# An antibody Fv against ribonuclease Z

Target, ribonuclease Z from Flavobacteriia: MIIEKTDIATVIRNEKLSILDFFSNFSKNYAKFKNENLILDFSKSKGVDKENILLFLPIVKQHKNNGRSIVIILNEIEADNFPDEIIVVPTLVEGIDIIEMENIERDLGF

Starting Fv: VH: QVQLQQSGPDVVRPGVSVKISCKGSGYTFTKHKMHWVKQSHAKSLEWIGVISPKNGKTKYNQKFKGKAAITVDKSSSTAYLELARLTSEDSAIYYCASFIVSKFKIYWGQGTSVTVSS VL: DIVLTQSPATLSVTPGDSVSLSCRASQTIRVSLHWYQQKSHESPRLLIKYATRRESGIPSRFSGSGSGTDFTLSINSVETEDFGMYFCQQIKGLEWTFGAGTKLELK

Computed backbone of the complex, before any changes:
């Protein structure tokens, strides 16, 4: 897992792990990230399917319930048919803009 | 299968009010903001405002304060736009629209025509 | 408040021409800009989301570019079905704004 902190979010990238191995590592370390906005960047990951992304649903729900944003970057999957809690966008810049929108909404009580 | 279904056209007299409905289906209504947009005969699009269905909080374009009131009924997954003290300048097509973030797309209702005639 | 300025107001072309439509924001909106096509008596049709991302089912002759304050919708080899109005929309934050539109019409 490659970790980059930005002003808006912590970006956690997968380049070489299977999604299962990434999920295991992320889950073990989740307490470290629970109070941050997160971007899980799978843009360089291979063989990612809907079932792989759904593994994250319990953590995504927990993270959102804690009042923080979590967004997944994935180039090749259409965003339809995911549960509403899961936000998948194609690029990092779109992920940042989503999180910034959500920060504004939280700050205004929306 | 996200759908925003608006109420039918209204023809009304000046000075009364009208209430337009927008029913959302195919998504979790309470998790997504609902916007209202006016399109006048000149084809310009104007943002009226937004509501959070979760808590009823609203934000309005300054131009429409005192003219428009946006509300929701969570139990029926329906948003409403009420327009007060109508004049001929309020004759337009009114759209509801929502950015469904999980679908990465803005969905639009079919529009509701309001005609104010004397 | 964020203002979007579209230019030109009208663009008269012959089918087969390639054209560019401009939308300029009064302050940076990064990539939070959408492009719509609207034909007479229809709801707006989403063409491009987030400045560059073509919506599913939109022909490849439509493309978007730009970020920050300057945005372009390009139509490569205009077809007769492309005539109509084109609007840009910013979606940064809660408030939306729209450009006044560019009319694409037959010369």
């Amino acid at each position: 897992m490659i970790i980059e902190k930005t002003d808006i979010a912590t970006v956690i990238r997968n380049e070489k792990l299977s999604i299962l191995d990434f999920f295991s590592n992320f889950s073990k370390n989740y307490a470290k990230f629970k109070n941050e906005n997160l971007i899980l960047d799978f843009s360089k990951s291979k063989g990612v399917d809907k079932e792989n992304i759904l593994l994250f649903l319990p953590i995504v729900k927990q993270h959102k319930n804690n009042g923080r944003s979590i967004v997944i970057i994935l180039n090749e999957i259409e965003a339809d048919n995911f549960p509403d809690e899961i936000i998948v966008v194609p690029t990092l810049v779109e992920g940042i803009d989503i999180i910034e929108m959500e920060n504004i909404e939280r700050d205004l009580g929306f | 299968q996200v759908q925003l279904q608006q109420s039918g056209p209204d023809v009304v007299r000046p000075g009364v009010s009208v209430k337009i409905s927008c029913k959302g289906s195919g998504y979790t209504f309470t998790k997504h903001k609902m916007h209202w947009v006016k399109q006048s005969h000149a084809k310009s699009l104007e943002w009226i405002g937004v509501i959070s269905p979760k808590n009823g909080k609203t934000k309005y374009n300054q131009k429409f304060k005192g003219k428009a009131a946006i509300t929701v009924d969570k139990s029926s997954s329906t948003a409403y736009l009420e327009l007060a003290r109508l004049t001929s300048e309020d004759s337009a097509i009114y759209y509801c629209a929502s950015f469904i973030v999980s679908k990465f797309k803005i969905y639009w209702g079919q529009g509701t025509s309001v005609t104010v005639s004397s | 408040d964020i203002v979007l300025t579209q230019s030109p107001a009208t663009l008269s072309v012959t089918p087969g021409d390639s054209v560019s439509l401009s939308c300029r924001a009064s302050q940076t909106i990064r990539v939070s800009l959408h492009w719509y096509q609207q034909k007479s008596h229809e709801s707006p049709r989403l063409l491009i989301k987030y400045a560059t991302r073509r919506e599913s089912g939109i022909p490849s002759r439509f493309s978007g570019s730009g970020s920050g304050t300057d945005f372009t919708l390009s139509i490569n080899s205009v077809e007769t079905e492309d005539f109509g109005m084109y609007f840009c929309q910013q979606i940064k934050g809660l408030e939306w704004t729209f450009g006044a539109g560019t009319k694409l019409e037959l010369k």

The site lies at the target's C-terminal end, where a loop bearing Asp84 and Glu85 leads through a short strand and an acidic, partly hydrophobic helix to Phe110. The heavy chain reaches from the loop to Phe110, while the light chain lies mainly along the helix.

Antibody residues are labelled heavy or light, unlabelled residues belong to the target, and numbering is sequential along each chain. All structures and binding effects here are predicted by computation, not measured. Each candidate is compared with its parent, the best design so far.

(1) The first candidate combines heavy Val101Pro and heavy Ile106Thr. The valine rests against Ile87 and Ile98, whereas the isoleucine has no lasting target contact. The predicted effect is inconsequential, and the parent stays. Proline keeps only Ile87, but a new hydrogen bond from heavy Lys103 to the Asp80 backbone may compensate.

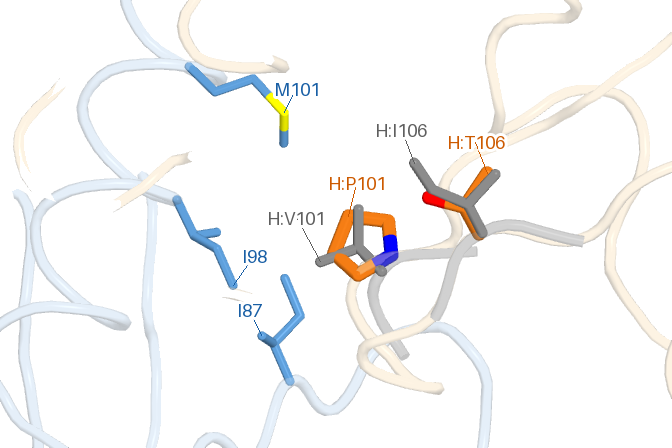
Heavy Val101Pro and Ile106Thr with target Ile87, Ile98 and Met101; old side chains are gray, new ones orange and target residues blue. Dashes in these pictures mark polar contacts in a single prediction; the discussion ignores those that don't recur across predictions.

(2) Heavy Phe104Asn replaces a CDR-H3 ring lying against Val89, Pro90 and Glu94. This candidate likely wins on binding and becomes the parent. Asparagine only grazes the target, but heavy Val101 gains Met101, and light Ser32 adds a backbone hydrogen bond with Asp97. Removing the ring may let the helix settle closer to both chains.

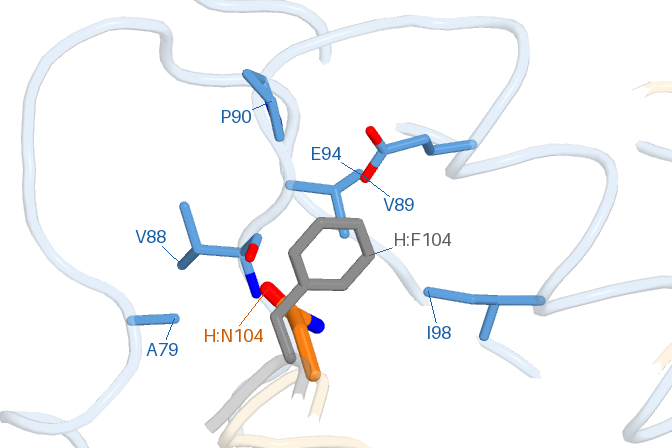
Heavy Phe104Asn with target Val89, Pro90, Glu94 and Ile98.

(3) Heavy Val50Met and light Leu94Tyr alter two neighbours of Phe110; the leucine also meets Glu105 and Leu108. The pair merits attention because it greatly impairs predicted binding, and it is dropped. Both new residues reach Phe110, but tyrosine trades Glu105 for Ile104, and heavy Lys33 loses its packing against Glu105. The added bulk may crowd the target's tail.

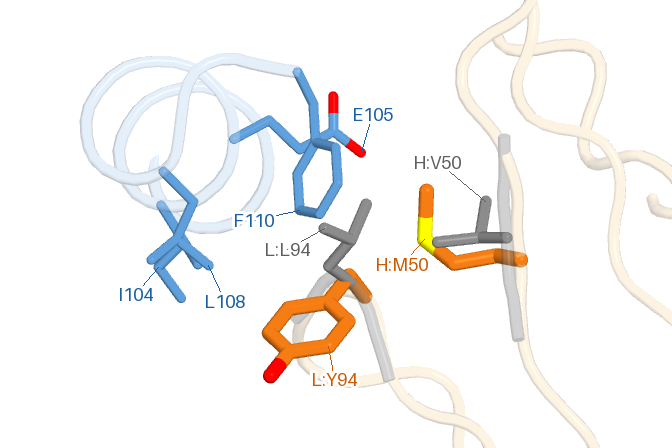
Light Leu94Tyr and heavy Val50Met with target Ile104, Glu105, Leu108 and Phe110.

(4) Heavy Val101Ser changes a valine that now touches Ile87, Ile98 and Met101. The Fv is expected to bind less readily, so the parent stands. Serine retains only Ile87, and is probably too short to cover this hydrophobic patch or reach the acids beyond it.

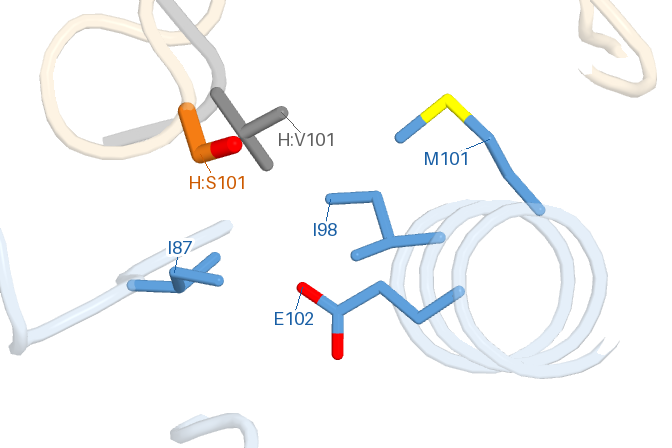
Heavy Val101Ser with target Ile87, Ile98, Met101 and Glu102.

(5) Heavy Met34Ile and light Ile29Leu involve a methionine without persistent target contact and an isoleucine that just brushes Asp97. Together they strengthen the modelled interaction, and both are carried forward. Neither gains a contact, and heavy Val101 loses Met101, so the contacts do not explain the improvement.

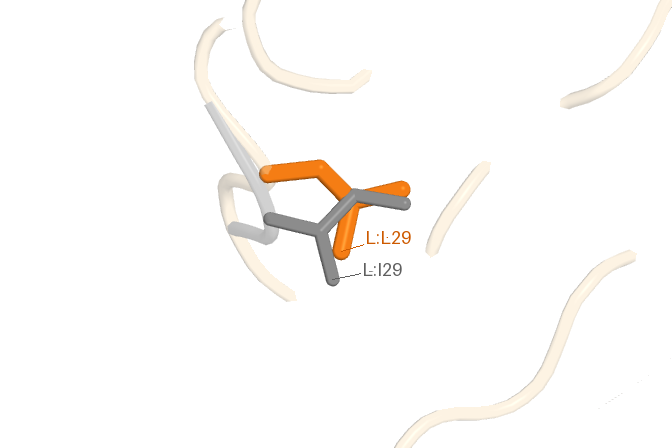
Light Ile29Leu, with no target residue near enough to draw.

(6) Heavy Lys33Leu accompanies light Ser32Asn. The lysine forms a salt bridge with Glu105 and lies against Phe110, while the serine hydrogen-bonds to Asp97. With these mutations, predicted affinity falls steeply, and neither is kept. Leucine preserves the packing without the charge, and asparagine scarcely meets Asp97. The lost polar bonds are the likely cause, though their shares cannot be separated.

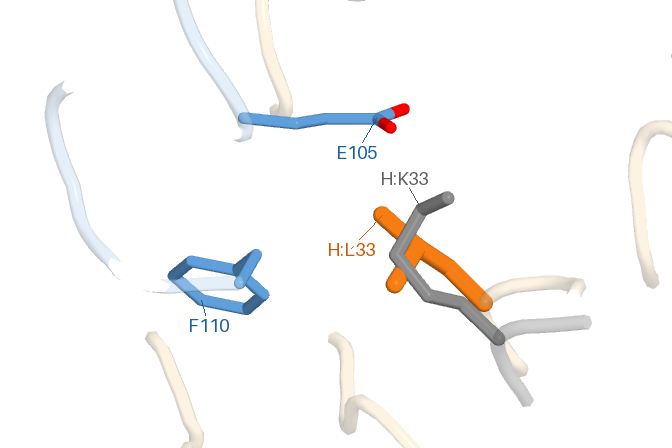
Heavy Lys33Leu with target Glu105 and Phe110.

(7) Light Ser32Ala changes that same partner of Asp97 on its own. The computed verdict is detrimental, and serine stays. Alanine makes none of serine's hydrogen bonds, which suggests that a small hydroxyl donor suits this carboxylate.

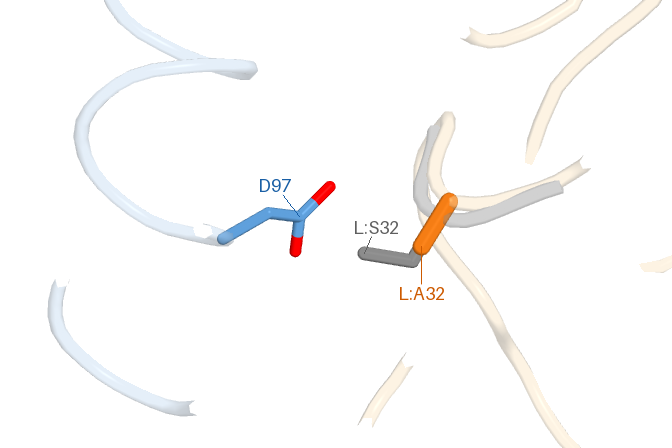
Light Ser32Ala with target Asp97.

(8) Heavy Thr58Trp and heavy Val101Lys replace a threonine at the fringe of Phe110 and the valine against Ile87 and Ile98. The candidate likely outbinds the parent and takes its place. Tryptophan remains peripheral, while lysine keeps Ile87 and forms salt bridges with Glu102 and Glu105. Heavy Lys31 and His32 also close against Asp84. A long aliphatic stem with a charged tip plausibly suits this mixed surface, although the lysine's effect is not isolated.

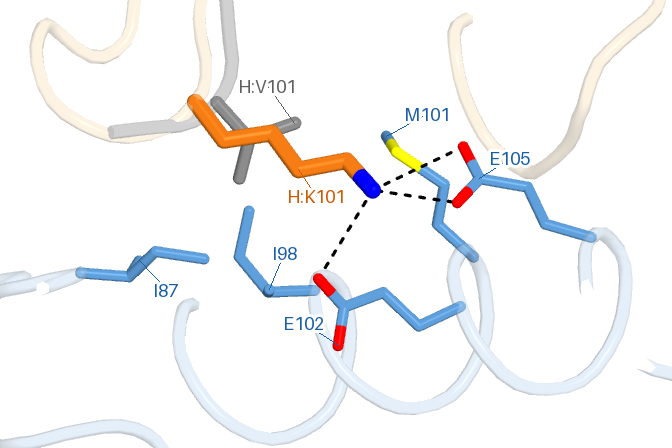
Heavy Val101Lys with target Ile87, Ile98, Glu102 and Glu105.

(9) Heavy Ser102Pro and light Leu29Tyr change a serine resting on Asp84 and a leucine that skims Asp97. The pair is instructive because it impairs predicted binding; the parent remains. Tyrosine gains a hydrogen bond to Glu100 and proline still meets Asp84, but heavy Lys31 and His32 let go of Asp84. That loss may outweigh the gains.

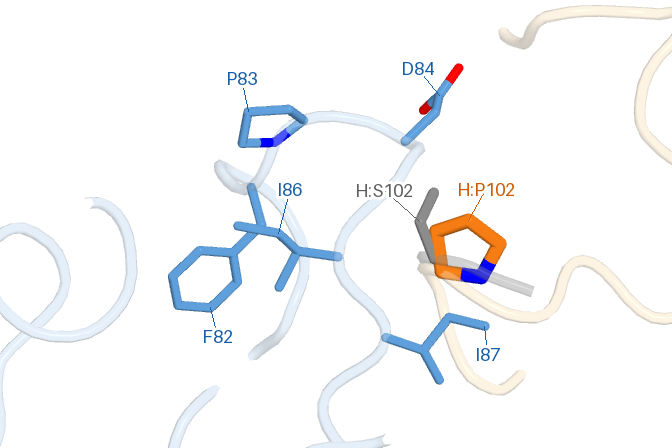
Heavy Ser102Pro with target Phe82, Pro83, Asp84 and Ile87.

(10) Heavy Lys101His and light Lys92Leu replace two lysines, the first bridging Glu102 and Glu105, the second grazing Glu100, Met101 and Ile104. The Fv is now expected to bind far less readily, and both lysines stay. Histidine touches Ile87 and Glu102 and hydrogen-bonds to Glu105 but forms no salt bridge, while leucine has no stable contact. Removing two positive charges beside an acidic helix is probably costly.

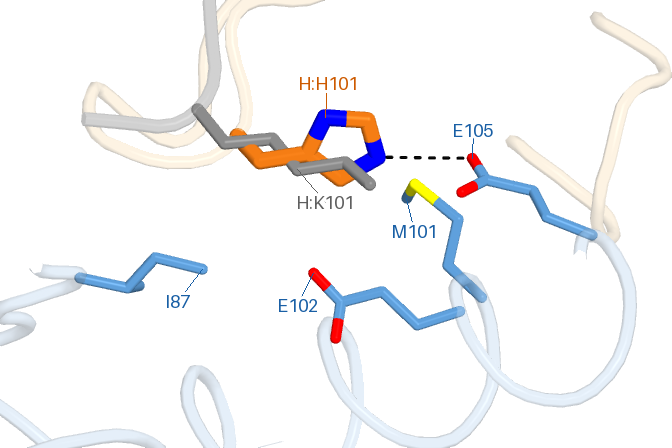
Heavy Lys101His with target Ile87, Met101, Glu102 and Glu105.

(11) Heavy Lys59Asn and light Leu94Ala shorten two side chains that touch Leu108 and Phe110, the leucine also reaching Glu105. They greatly weaken the modelled interaction and are set aside. Each new residue keeps only Phe110, suggesting that the end of the helix needs covering too.

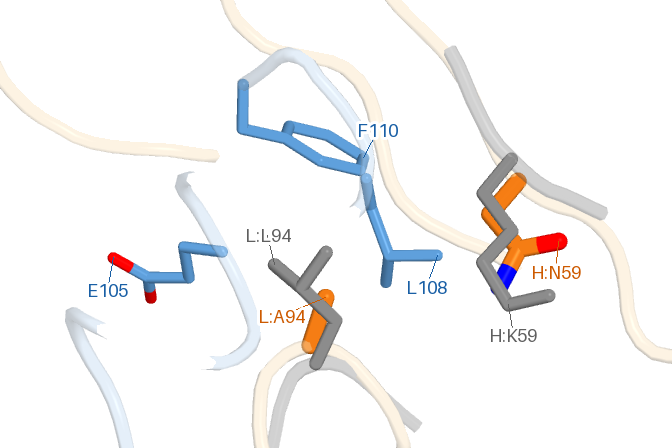
Light Leu94Ala and heavy Lys59Asn with target Glu105, Leu108 and Phe110.

(12) Heavy His32Gln comes with light Arg30Leu. The histidine hydrogen-bonds to Asp84; the arginine lies on Val93 and pairs with Asp97 and Glu100. Predicted affinity drops, and the parent is retained. Glutamine hardly reaches Asp84 and leucine holds no target residue, so either loss of polar bonding could be responsible.

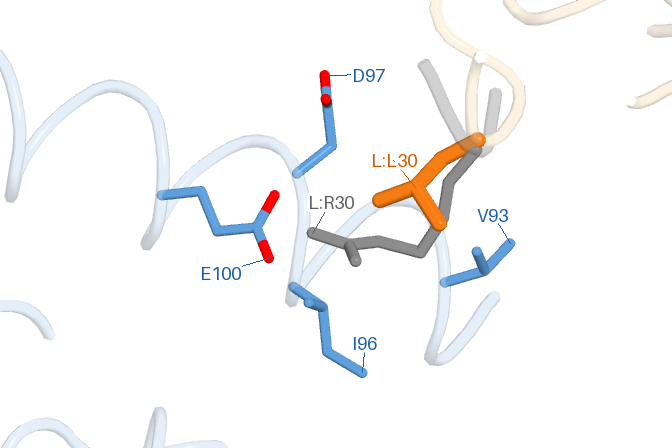
Light Arg30Leu with target Val93, Ile96, Asp97 and Glu100.

(13) Heavy Thr28Tyr and light Lys92Leu alter residues in glancing contact with Asp84 and the helix, respectively. The computed effect is detrimental, and neither is adopted. Tyrosine settles against Asp84, but heavy Lys31 and His32 lose their packing there. That exchange, or the missing light-chain charge, may account for the decline.

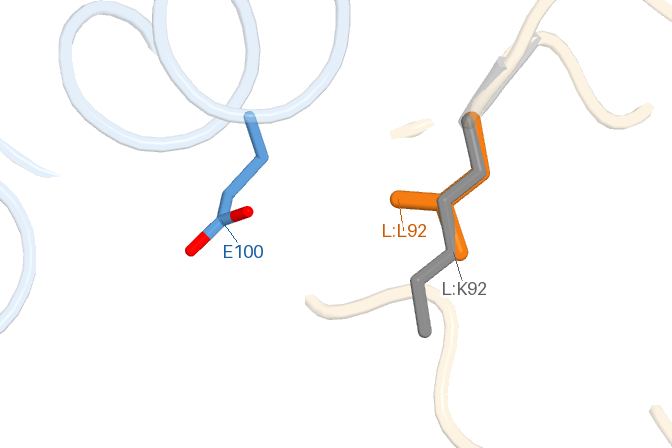
Light Lys92Leu with target Glu100.

(14) Light Arg30Pro and light Arg53Met replace one arginine paired with Asp97 and Glu100 and another that pairs with Glu94 and touches Pro90. The candidate likely loses to the parent on binding and is discarded. Proline makes no lasting contact, and methionine lies against Val93. A new hydrogen bond from heavy Asn104 to Glu94 apparently cannot make up for the salt bridges.

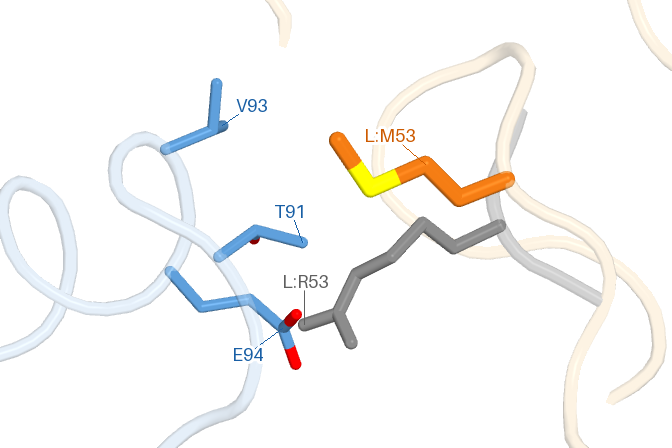
Light Arg53Met with target Thr91, Val93 and Glu94, the parent superimposed on the new pose.

(15) Light Val31Met and light Tyr50Pro change two neighbours of Glu94; the valine also touches Val93 and makes a backbone hydrogen bond with Asp97. The pair is notable for leaving predicted binding about level, and the parent stays. Both new residues meet Val93, and proline keeps Glu94. Backbone bonds with Asp97 are lost, perhaps offset by heavy Lys101 gaining Ile98 and Met101.

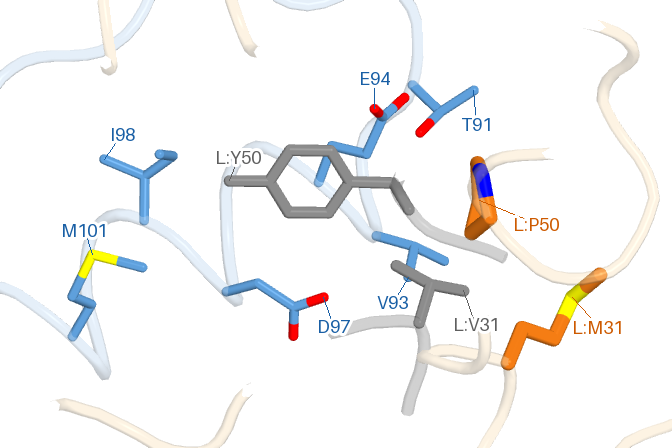
Light Tyr50Pro and Val31Met with target Val93, Glu94, Asp97 and Ile98.

The best design is candidate 8, which is predicted to bind far better than the starting Fv and has a confidently modelled interface. It carries heavy Met34Ile, Thr58Trp, Val101Lys and Phe104Asn, together with light Ile29Leu.

Final Fv: VH: QVQLQQSGPDVVRPGVSVKISCKGSGYTFTKHKIHWVKQSHAKSLEWIGVISPKNGKWKYNQKFKGKAAITVDKSSSTAYLELARLTSEDSAIYYCASFIKSKNKIYWGQGTSVTVSS VL: DIVLTQSPATLSVTPGDSVSLSCRASQTLRVSLHWYQQKSHESPRLLIKYATRRESGIPSRFSGSGSGTDFTLSINSVETEDFGMYFCQQIKGLEWTFGAGTKLELK

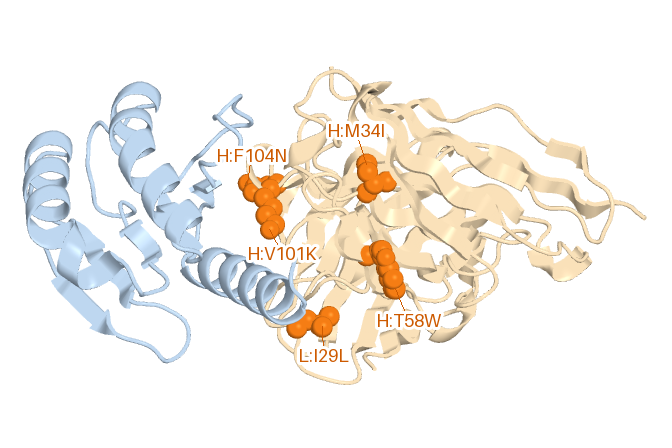
The final complex, with the target pale blue, the Fv pale orange and side chains that differ from the start as orange spheres.

The predictions favor positive charge along the target's acidic helix: lysines at heavy 33 and 101 facing Glu105, the latter also Glu102, and arginines at light 30, facing Asp97 and Glu100, and light 53, facing Glu94. They also favor serine at light 32 for Asp97, and asparagine over phenylalanine at heavy 104. At one end of the site, heavy Lys31 and His32 hold the Asp84 loop. At the other, heavy Val50, heavy Lys59 and light Leu94 give the tail an aliphatic surface that seems sensitive to both enlargement and trimming.

The changes to avoid are stripping charge from beside the helix, placing serine at heavy 101, and adding peripheral contacts at the expense of the grip on Asp84. Most of these preferences rest on paired mutations; only heavy 101, heavy 104 and light 32 are ever varied alone.